Reading a Cupin Surface: A Minibinder, One Mutation at a Time

Let's begin with a phenylalanine. It sits in a proline-rich loop on the target's surface, a broad greasy ring among polar neighbors, and a binder here has to decide what to do with it. The target is a cupin domain-containing protein from Histomonas meleagridis, and the binder is a 94-residue minibinder. Nothing you'll hear was measured in the lab: the structures and the binding changes alike came from a structure prediction model.

Target sequence: MSIKTISEGSNYTAINVGPASGISDYVLEAHGQKMQGKVFIQNALHLTGSEISYGSIPPGAQFPFFHSHKENEEVYIVIKGKGEYQVDDNVFPIEEGSVIRVGTGASRCYKNTGTEPLVIICIQTIENKEPLKTGHDAEFLQTEPKFTK
Starting binder sequence: QTEEEFLQEALDELDPNDPNYAQNRVLLKGLFKFFRDFFEANPNATLEEAGSYAFQPVYEAFPKESEESDKLFKRFKKIVKIVAKAFKKILAQQ

The predicted pose of the binder on its target:
């Protein structure tokens, strides 16, 4: 299983990682070790502000330890399956459509409590002191649409 | 032999003079629980599959390769091997 490049130019990259059901077929090799069910996409996309991954956790699996980050906040997006998520001492259910933000310093861990793979997107970015102000970032353009369907 | 006896045998393989001994015990206990839960939910899975999934959280916690992450991966890999050896025995007696 590998990342498919759909289209690329000097200012964009489009990829496809496949369906959520296929994430378990990815094998990441790092530090001389194979890691099943994980794929990072930041290098394929040439990202400069975030690191993004897909992970597939088999039924019954619970990660063996809690961890925290000093500088990164993380957003977890559940795209398939169900389970439980724990932040510090707070436990709550997660399912397809769940979105969890975990700030710096907080401990986190999760478990697949279902019978299907639990597939989660993890987005890591530097935690800022204030929310981003994006109200002035956009402008309207008169680019001619070229859609074919 | 009981699961707790296998866990104690695995813990006894750790070097008590290792500066990370206390943390290694915590990691081993967590990995032992991971393998147990994994095989309960996936009875036909292999030890290689269990070991491969065990590394996901380390890479999530330390996604950038560095000299420090290399040392952590080596230490974690050693502990995974100890736990996998224990589970080879557990699965064989079932």

That phenylalanine is the target's Phe65, at the end of a loop running from Pro58 through Phe63 and Pro64. Beside the loop lie strands carrying Gln33, Met35, Gln36 and Lys38. In the starting model, the binder's helix 2 and helix 3 covered the loop, helix 3 also reached the strands, and helix 4 sat near the target's His31. Each candidate was compared with the current lead, which at first was the starting design.

The first candidate carried K33G + F73A + K77M. Flag on this trio: a possible no-op for affinity, by prediction, so the lead stayed put. On helix 2, the binder's Lys33 had hydrogen-bonded to the target's Gln62 while sitting near Lys111, a like charge; Gly33 made no steady contact. On helix 4, Ala73 still touched His31, as Phe73 had. Lys77 gave up a hydrogen bond to the backbone of Gly32, and Met77 packed against Gln33 instead. Perhaps the small losses and gains cancelled.

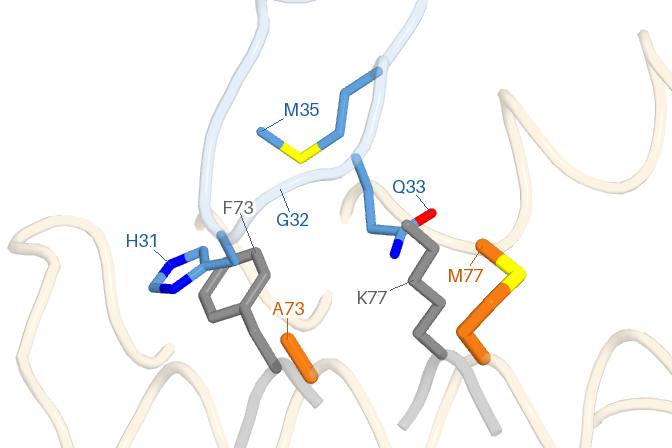
Close-up of F73A and K77M, with the old side chains in gray, the new ones in orange, and the target's His31, Gly32, Gln33 and Met35 in blue. Each close-up shows one of several predicted models, with close polar atoms joined by dashes; the discussion ignores those that don't recur across predictions.

Next came Q56H, in the middle of helix 3. Taken on its own, Q56H appeared to be binding-neutral in the model, and it was not carried forward. The binder's Gln56 had hydrogen-bonded to the backbone of the target's Gln36, Gly37 and Ser56, and had rested on Lys38 and Phe63. His56 kept only the Gln36 bond, but it touched Met35 and Ile57 as well as Lys38 and Phe63. A plausible reading is that wider ring contact made up for fewer hydrogen bonds.

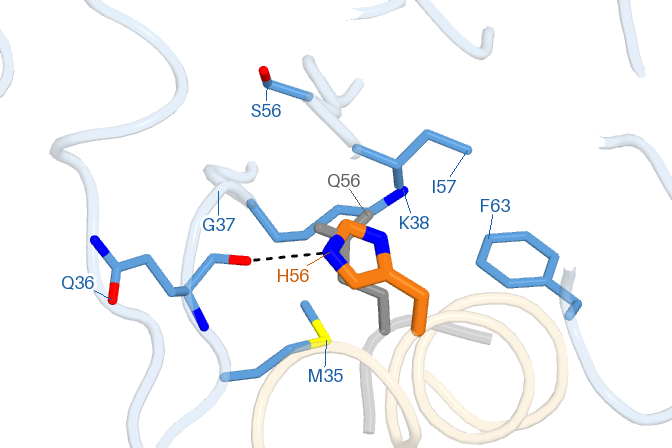
Close-up of Q56H with the target's Met35, Gln36, Gly37, Lys38, Ser56, Ile57 and Phe63.

The third candidate combined F34I + S52T + Y53K. Predicted affinity for the target after these mutations was much reduced, and the lead was kept. Before the change, the binder's Phe34 on helix 2 lay against Gln62. On helix 3, Ser52 made only slight contact with the Lys34 to Gln36 stretch, while Tyr53 packed on Gln36 and Pro58. The model could not place the new candidate reliably, so there are no new contacts to interpret, and the three mutations can't be separated here.

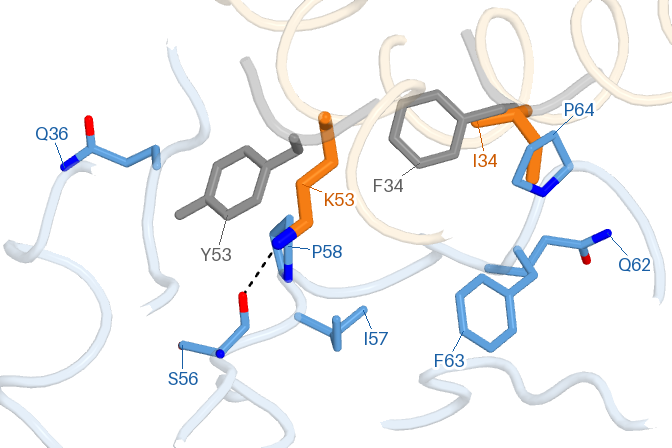
Close-up of Y53K and F34I with the target's Gln36, Ser56, Ile57, Pro58, Gln62, Phe63 and Pro64.

Then P57F, on helix 3, facing the loop. The predicted outcome for P57F was a large gain of affinity, and it became the current lead. The binder's Pro57 had touched the target's Phe63, Pro64 and Phe65. Phe57 kept the first two, let go of Phe65, and added Ile57, Ala61, Gln62 and Tyr110. Elsewhere, the binder's Asp37 formed a salt bridge with Lys111, while Lys77 lost its bond to Gly32. The likeliest reason is size: a large aromatic ring covers more of this mostly nonpolar patch.

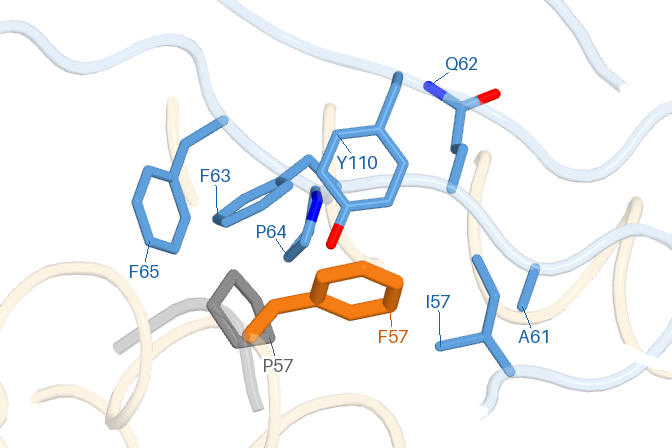
Close-up of P57F with the target's Ile57, Ala61, Gln62, Phe63, Pro64, Phe65 and Tyr110.

On that new lead, the next candidate tried F38Y + E65V + F73L. Flag on this set: a possible affinity loss, so none of it was kept. Tyr38 on helix 2 still packed on the target's Pro58, and Leu73 still sat on His31. In the loop before helix 4, Val65 made much weaker contact with His31 than Glu65 had. Farther off, the binder's Asn42 lost its hydrogen bond to the backbone of Pro59, and Tyr53 came away from Ile57, although Ser52 gained contacts with Lys34 and Gln36. Those losses may have contributed, but the contacts don't single out a culprit.

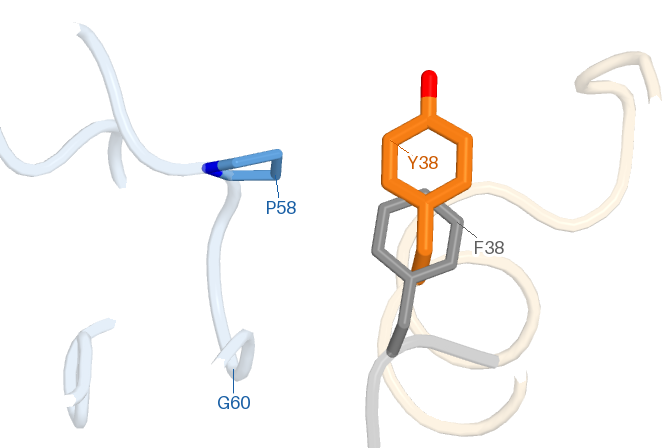
Close-up of F38Y with the target's Pro58 and Gly60.

Four mutations came together in the next candidate: N42G + F57L + E60Q + F73I. Taken together, they appeared to disfavor binding strongly in the model, and the lead was unchanged. Gly42 could not keep Asn42's hydrogen bond to the backbone of Pro59. Leu57 touched only Phe63 and Pro64, a much smaller footprint than Phe57 had. The binder's Glu60 had paired with the target's Lys38 and hydrogen-bonded to Tyr110; Gln60, being uncharged, kept only a hydrogen bond to Lys38. Ile73 stayed on His31. Lost aromatic surface and lost charge pairing are both reasonable suspects, but the blame can't be divided.

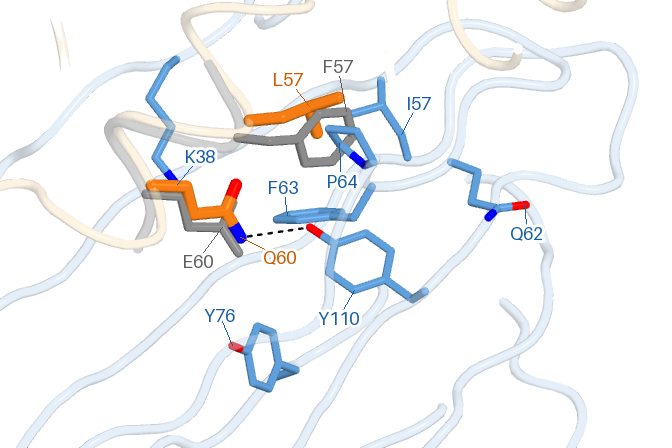
Close-up of F57L and E60Q with the target's Lys38, Ile57, Gln62, Phe63, Pro64, Tyr76 and Tyr110.

G30V came next, on helix 2. Predicted affinity for the target after G30V was reduced, so Gly30 stayed. The glycine had only grazed the target's Pro64, whereas Val30 packed against it properly. Yet the binder's Lys33 lost its contact with Gln62, Asp37 moved off Lys111, and the binder's Ala61 moved off Phe65. My inference is that the extra bulk cost more among its neighbors than it earned on Pro64.

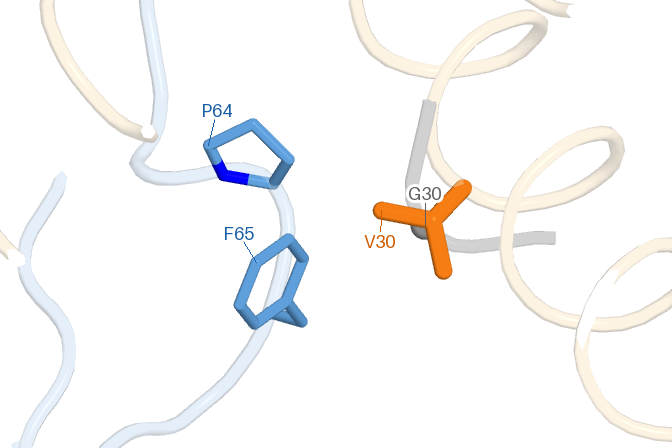
Close-up of G30V with the target's Pro64 and Phe65.

From there we went to the strands, with Y59K near the end of helix 3. The predicted outcome for Y59K was a gain of affinity, and it joined P57F in the current lead. Tyr59 had packed on the target's Leu28, Ala30, His31, Met35 and Phe40. Lys59 still covered Leu28, Met35 and Phe40, and it hydrogen-bonded to His31. Nearby, the binder's Lys64 now touched Glu51. Lysine may suit this mixed spot because it pairs a long greasy chain with a polar end.

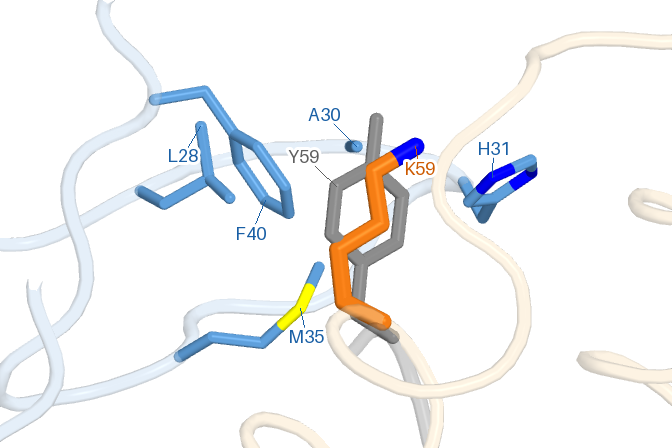
Close-up of Y59K with the target's Leu28, Ala30, His31, Met35 and Phe40.

The following candidate carried F34H + F57K + D70Y + F76V. Flag on these four: a possible affinity loss, and a large one by prediction, so they were dropped. In the lead, the binder's Phe34 packed on the target's Ala61, Phe57 filled its patch by the loop, Asp70 on helix 4 hydrogen-bonded to His31, and Phe76 packed on Phe65. No trustworthy placement came out for the new version. Putting a charged lysine among nonpolar residues at position 57 is a plausible problem, though this group can't prove it.

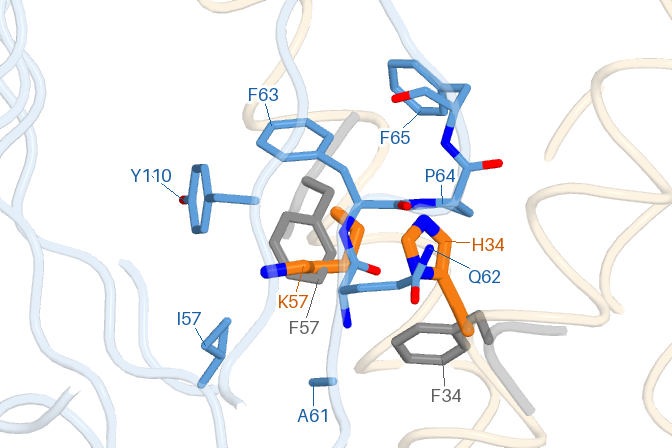
Close-up of F57K and F34H, the variant laid onto the earlier design's pose, with the target's Ile57, Ala61, Gln62, Phe63, Pro64, Phe65 and Tyr110.

A61V was a small mutation at the end of helix 3. Taken on its own, A61V appeared to disfavor binding in the model, and the alanine stayed. The binder's Ala61 had touched the target's Phe65 and His67. Val61 kept both and added Phe63, but the binder's Phe57 lost its contact with the target's own Ala61. Crowding by the larger side chain is a reasonable guess.

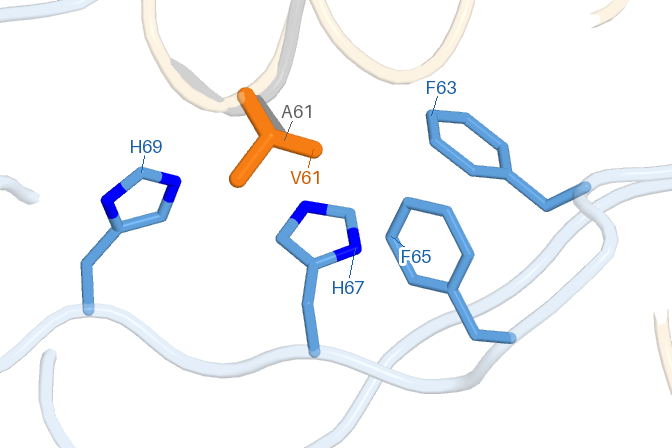
Close-up of A61V with the target's Phe63, Phe65, His67 and His69.

Next, Y53K was tested alone, on helix 3. Predicted affinity for the target after Y53K was much reduced, and Tyr53 stayed. That tyrosine had packed on the target's Gln36, Ile57 and Pro58. Lys53 hydrogen-bonded to the backbone of Gln36 and Ser56, but of the packing it kept only Pro58. The new polar contacts apparently didn't repay the lost aromatic surface. So this mutation is costly by itself, at least on this lead.

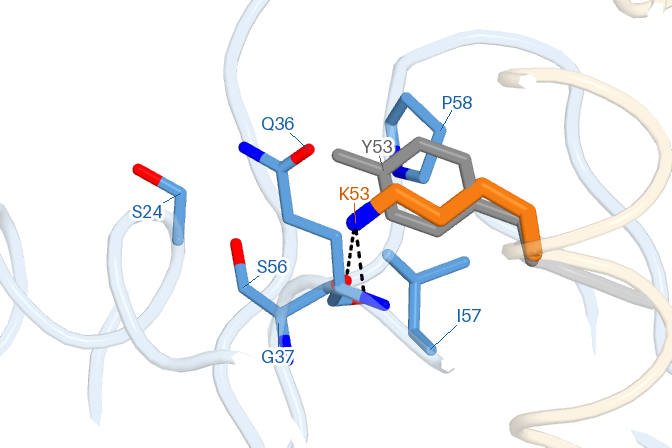
Close-up of Y53K with the target's Ser24, Gln36, Gly37, Ser56, Ile57 and Pro58.

F57Y returned to the loop patch. The predicted outcome for F57Y was a loss of affinity, so Phe57 remained. Tyr57 held on to the target's Ile57, Gln62, Phe63 and Pro64 but lost Ala61 and Tyr110. The ring was still there; the added hydroxyl probably sits less comfortably in such a nonpolar spot.

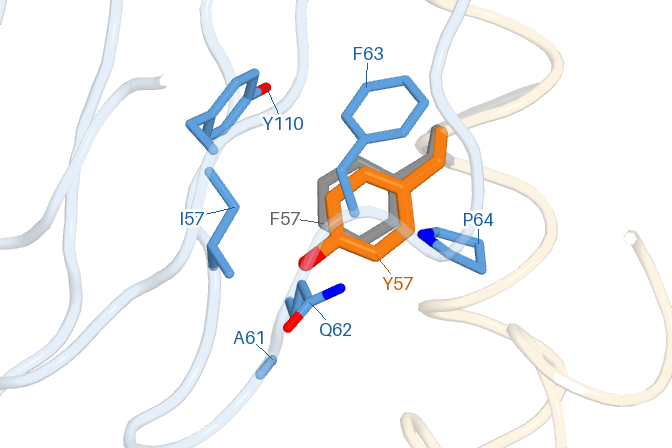
Close-up of F57Y with the target's Ile57, Ala61, Gln62, Phe63, Pro64 and Tyr110.

Over on helix 2, the next candidate was L31K. Flag on L31K: a possible affinity loss, predicted to be large, and the lead held. Both Leu31 and Lys31 packed on the target's Pro64, so the local contact list hardly explains the size of the drop. Placing a charge against a nonpolar proline is the simplest inference. The binder's Lys59 also lost its hydrogen bond to His31.

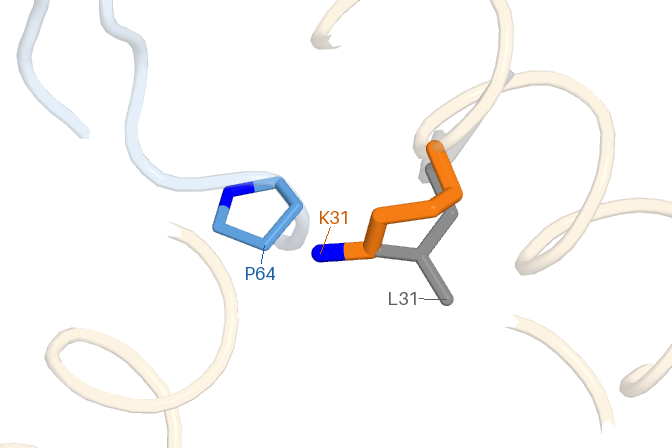
Close-up of L31K with the target's Pro64.

Then K33T + D37G + Q56H, across helices 2 and 3. Taken together, these mutations appeared to favor binding in the model, and all three entered the current lead. Thr33, like Lys33 before it, only grazed the target's Gln62. Gly37 gave up Asp37's salt bridge with Lys111. His56 kept hydrogen bonds to the backbone of Gln36 and Gly37, lost the one to Ser56, and added packing on Gly37, Gly55 and Ile57. The broader contact at position 56 may have helped, but the three weren't separated.

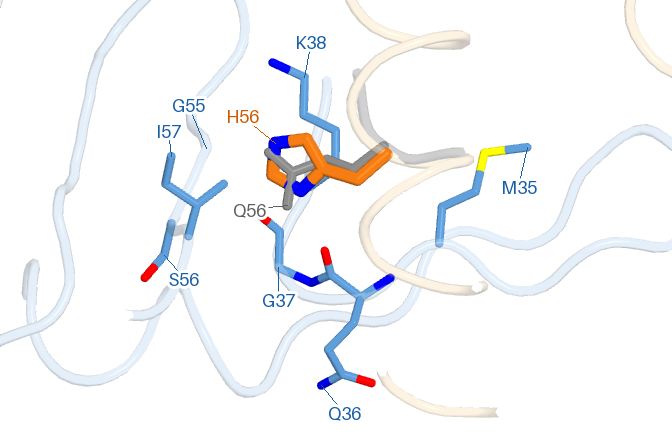
Close-up of Q56H with the target's Met35, Gln36, Gly37, Lys38, Gly55, Ser56 and Ile57.

On this lead came G30N + F55D + F76T + K77F. Predicted affinity for the target after these four was much reduced, and none was kept. Asn30 packed on the target's Pro64. On helix 3, Phe55 had covered Gln33 and Met35; Asp55 touched only Met35. On helix 4, Thr76 lost Phe76's contact with Phe65, while Phe77 gained His31 and Met35 beside Gln33. Swapping greasy rings for polar side chains at 55 and 76 probably hurt, though the share of each is unknown.

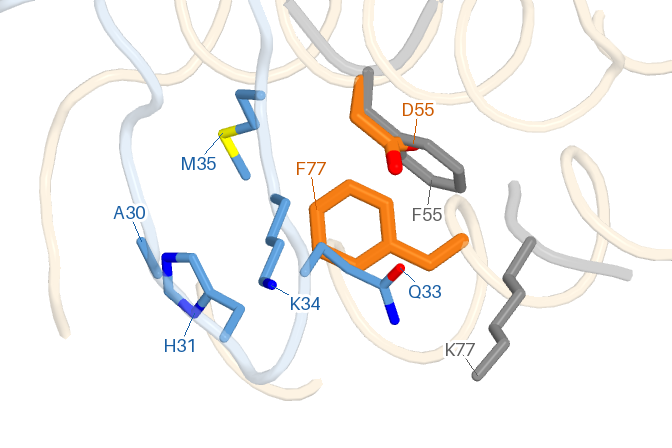
Close-up of F55D and K77F with the target's Ala30, His31, Gln33, Lys34 and Met35.

The next candidate reworked helix 2 and the loop after it: F34L + F38L + A41K + N44G. The predicted outcome for this set was a gain of affinity, and all four were carried forward. Leu34 kept the target's Ala61 but lost Pro64. Leu38 kept Pro58 and added Ala61. Lys41 kept Pro59 and added Gly60. Position 44 made no steady contact before or after. Smaller greasy side chains may fit this part of the loop well, but no single mutation can claim the credit.

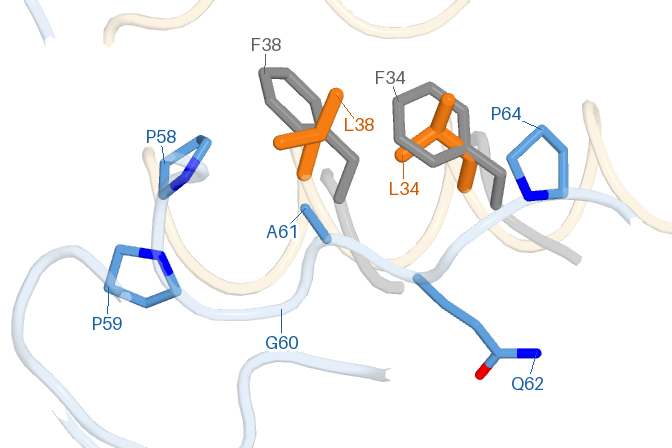
Close-up of F38L and F34L with the target's Pro58, Pro59, Gly60, Ala61, Gln62 and Pro64.

That last candidate was the overall best, predicted to bind far better than the starting design. It carries K33T, F34L, D37G, F38L, A41K, N44G, Q56H, P57F and Y59K.

Final binder sequence: QTEEEFLQEALDELDPNDPNYAQNRVLLKGLFTLFRGLFEKNPGATLEEAGSYAFHFVKEAFPKESEESDKLFKRFKKIVKIVAKAFKKILAQQ

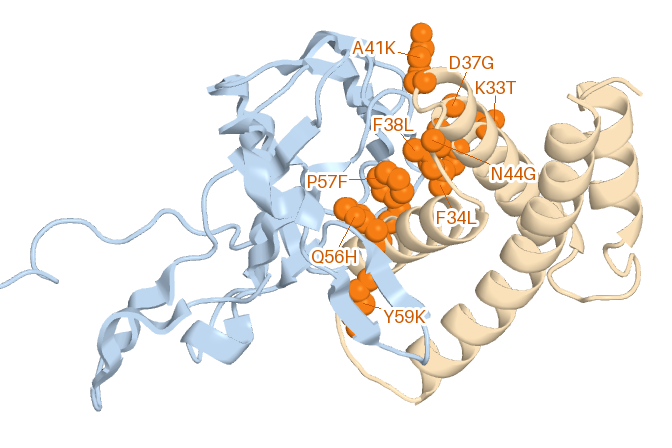
The whole final complex, with the target in pale blue, the binder in pale orange, and the side chains that differ from the start as orange spheres.

So what does this target want from a binder? The predictions favor helix 3 as the core of the interface. Position 57 wants a phenylalanine against the loop: proline and tyrosine each did worse in direct comparisons, and leucine and lysine appeared only in losing groups. Position 53 wants tyrosine's aromatic surface, not lysine. Position 59 prefers lysine to tyrosine. Position 56 accepts glutamine or histidine, with histidine also part of a winning group. Glu60 is worth keeping for its pairing with the target's Lys38, though it was only tested in company.

Around that core, keep Leu31 nonpolar, and keep positions 30 and 61 small. Leucine at 34 and 38 and lysine at 41 look promising as a set. Phenylalanines at 55 and 76 look useful too, on weaker evidence. The salt bridge to the target's Lys111 seems dispensable, since a better candidate lacked it. Above all, avoid putting charge against the greasy loop, and avoid adding bulk where the helices already sit close.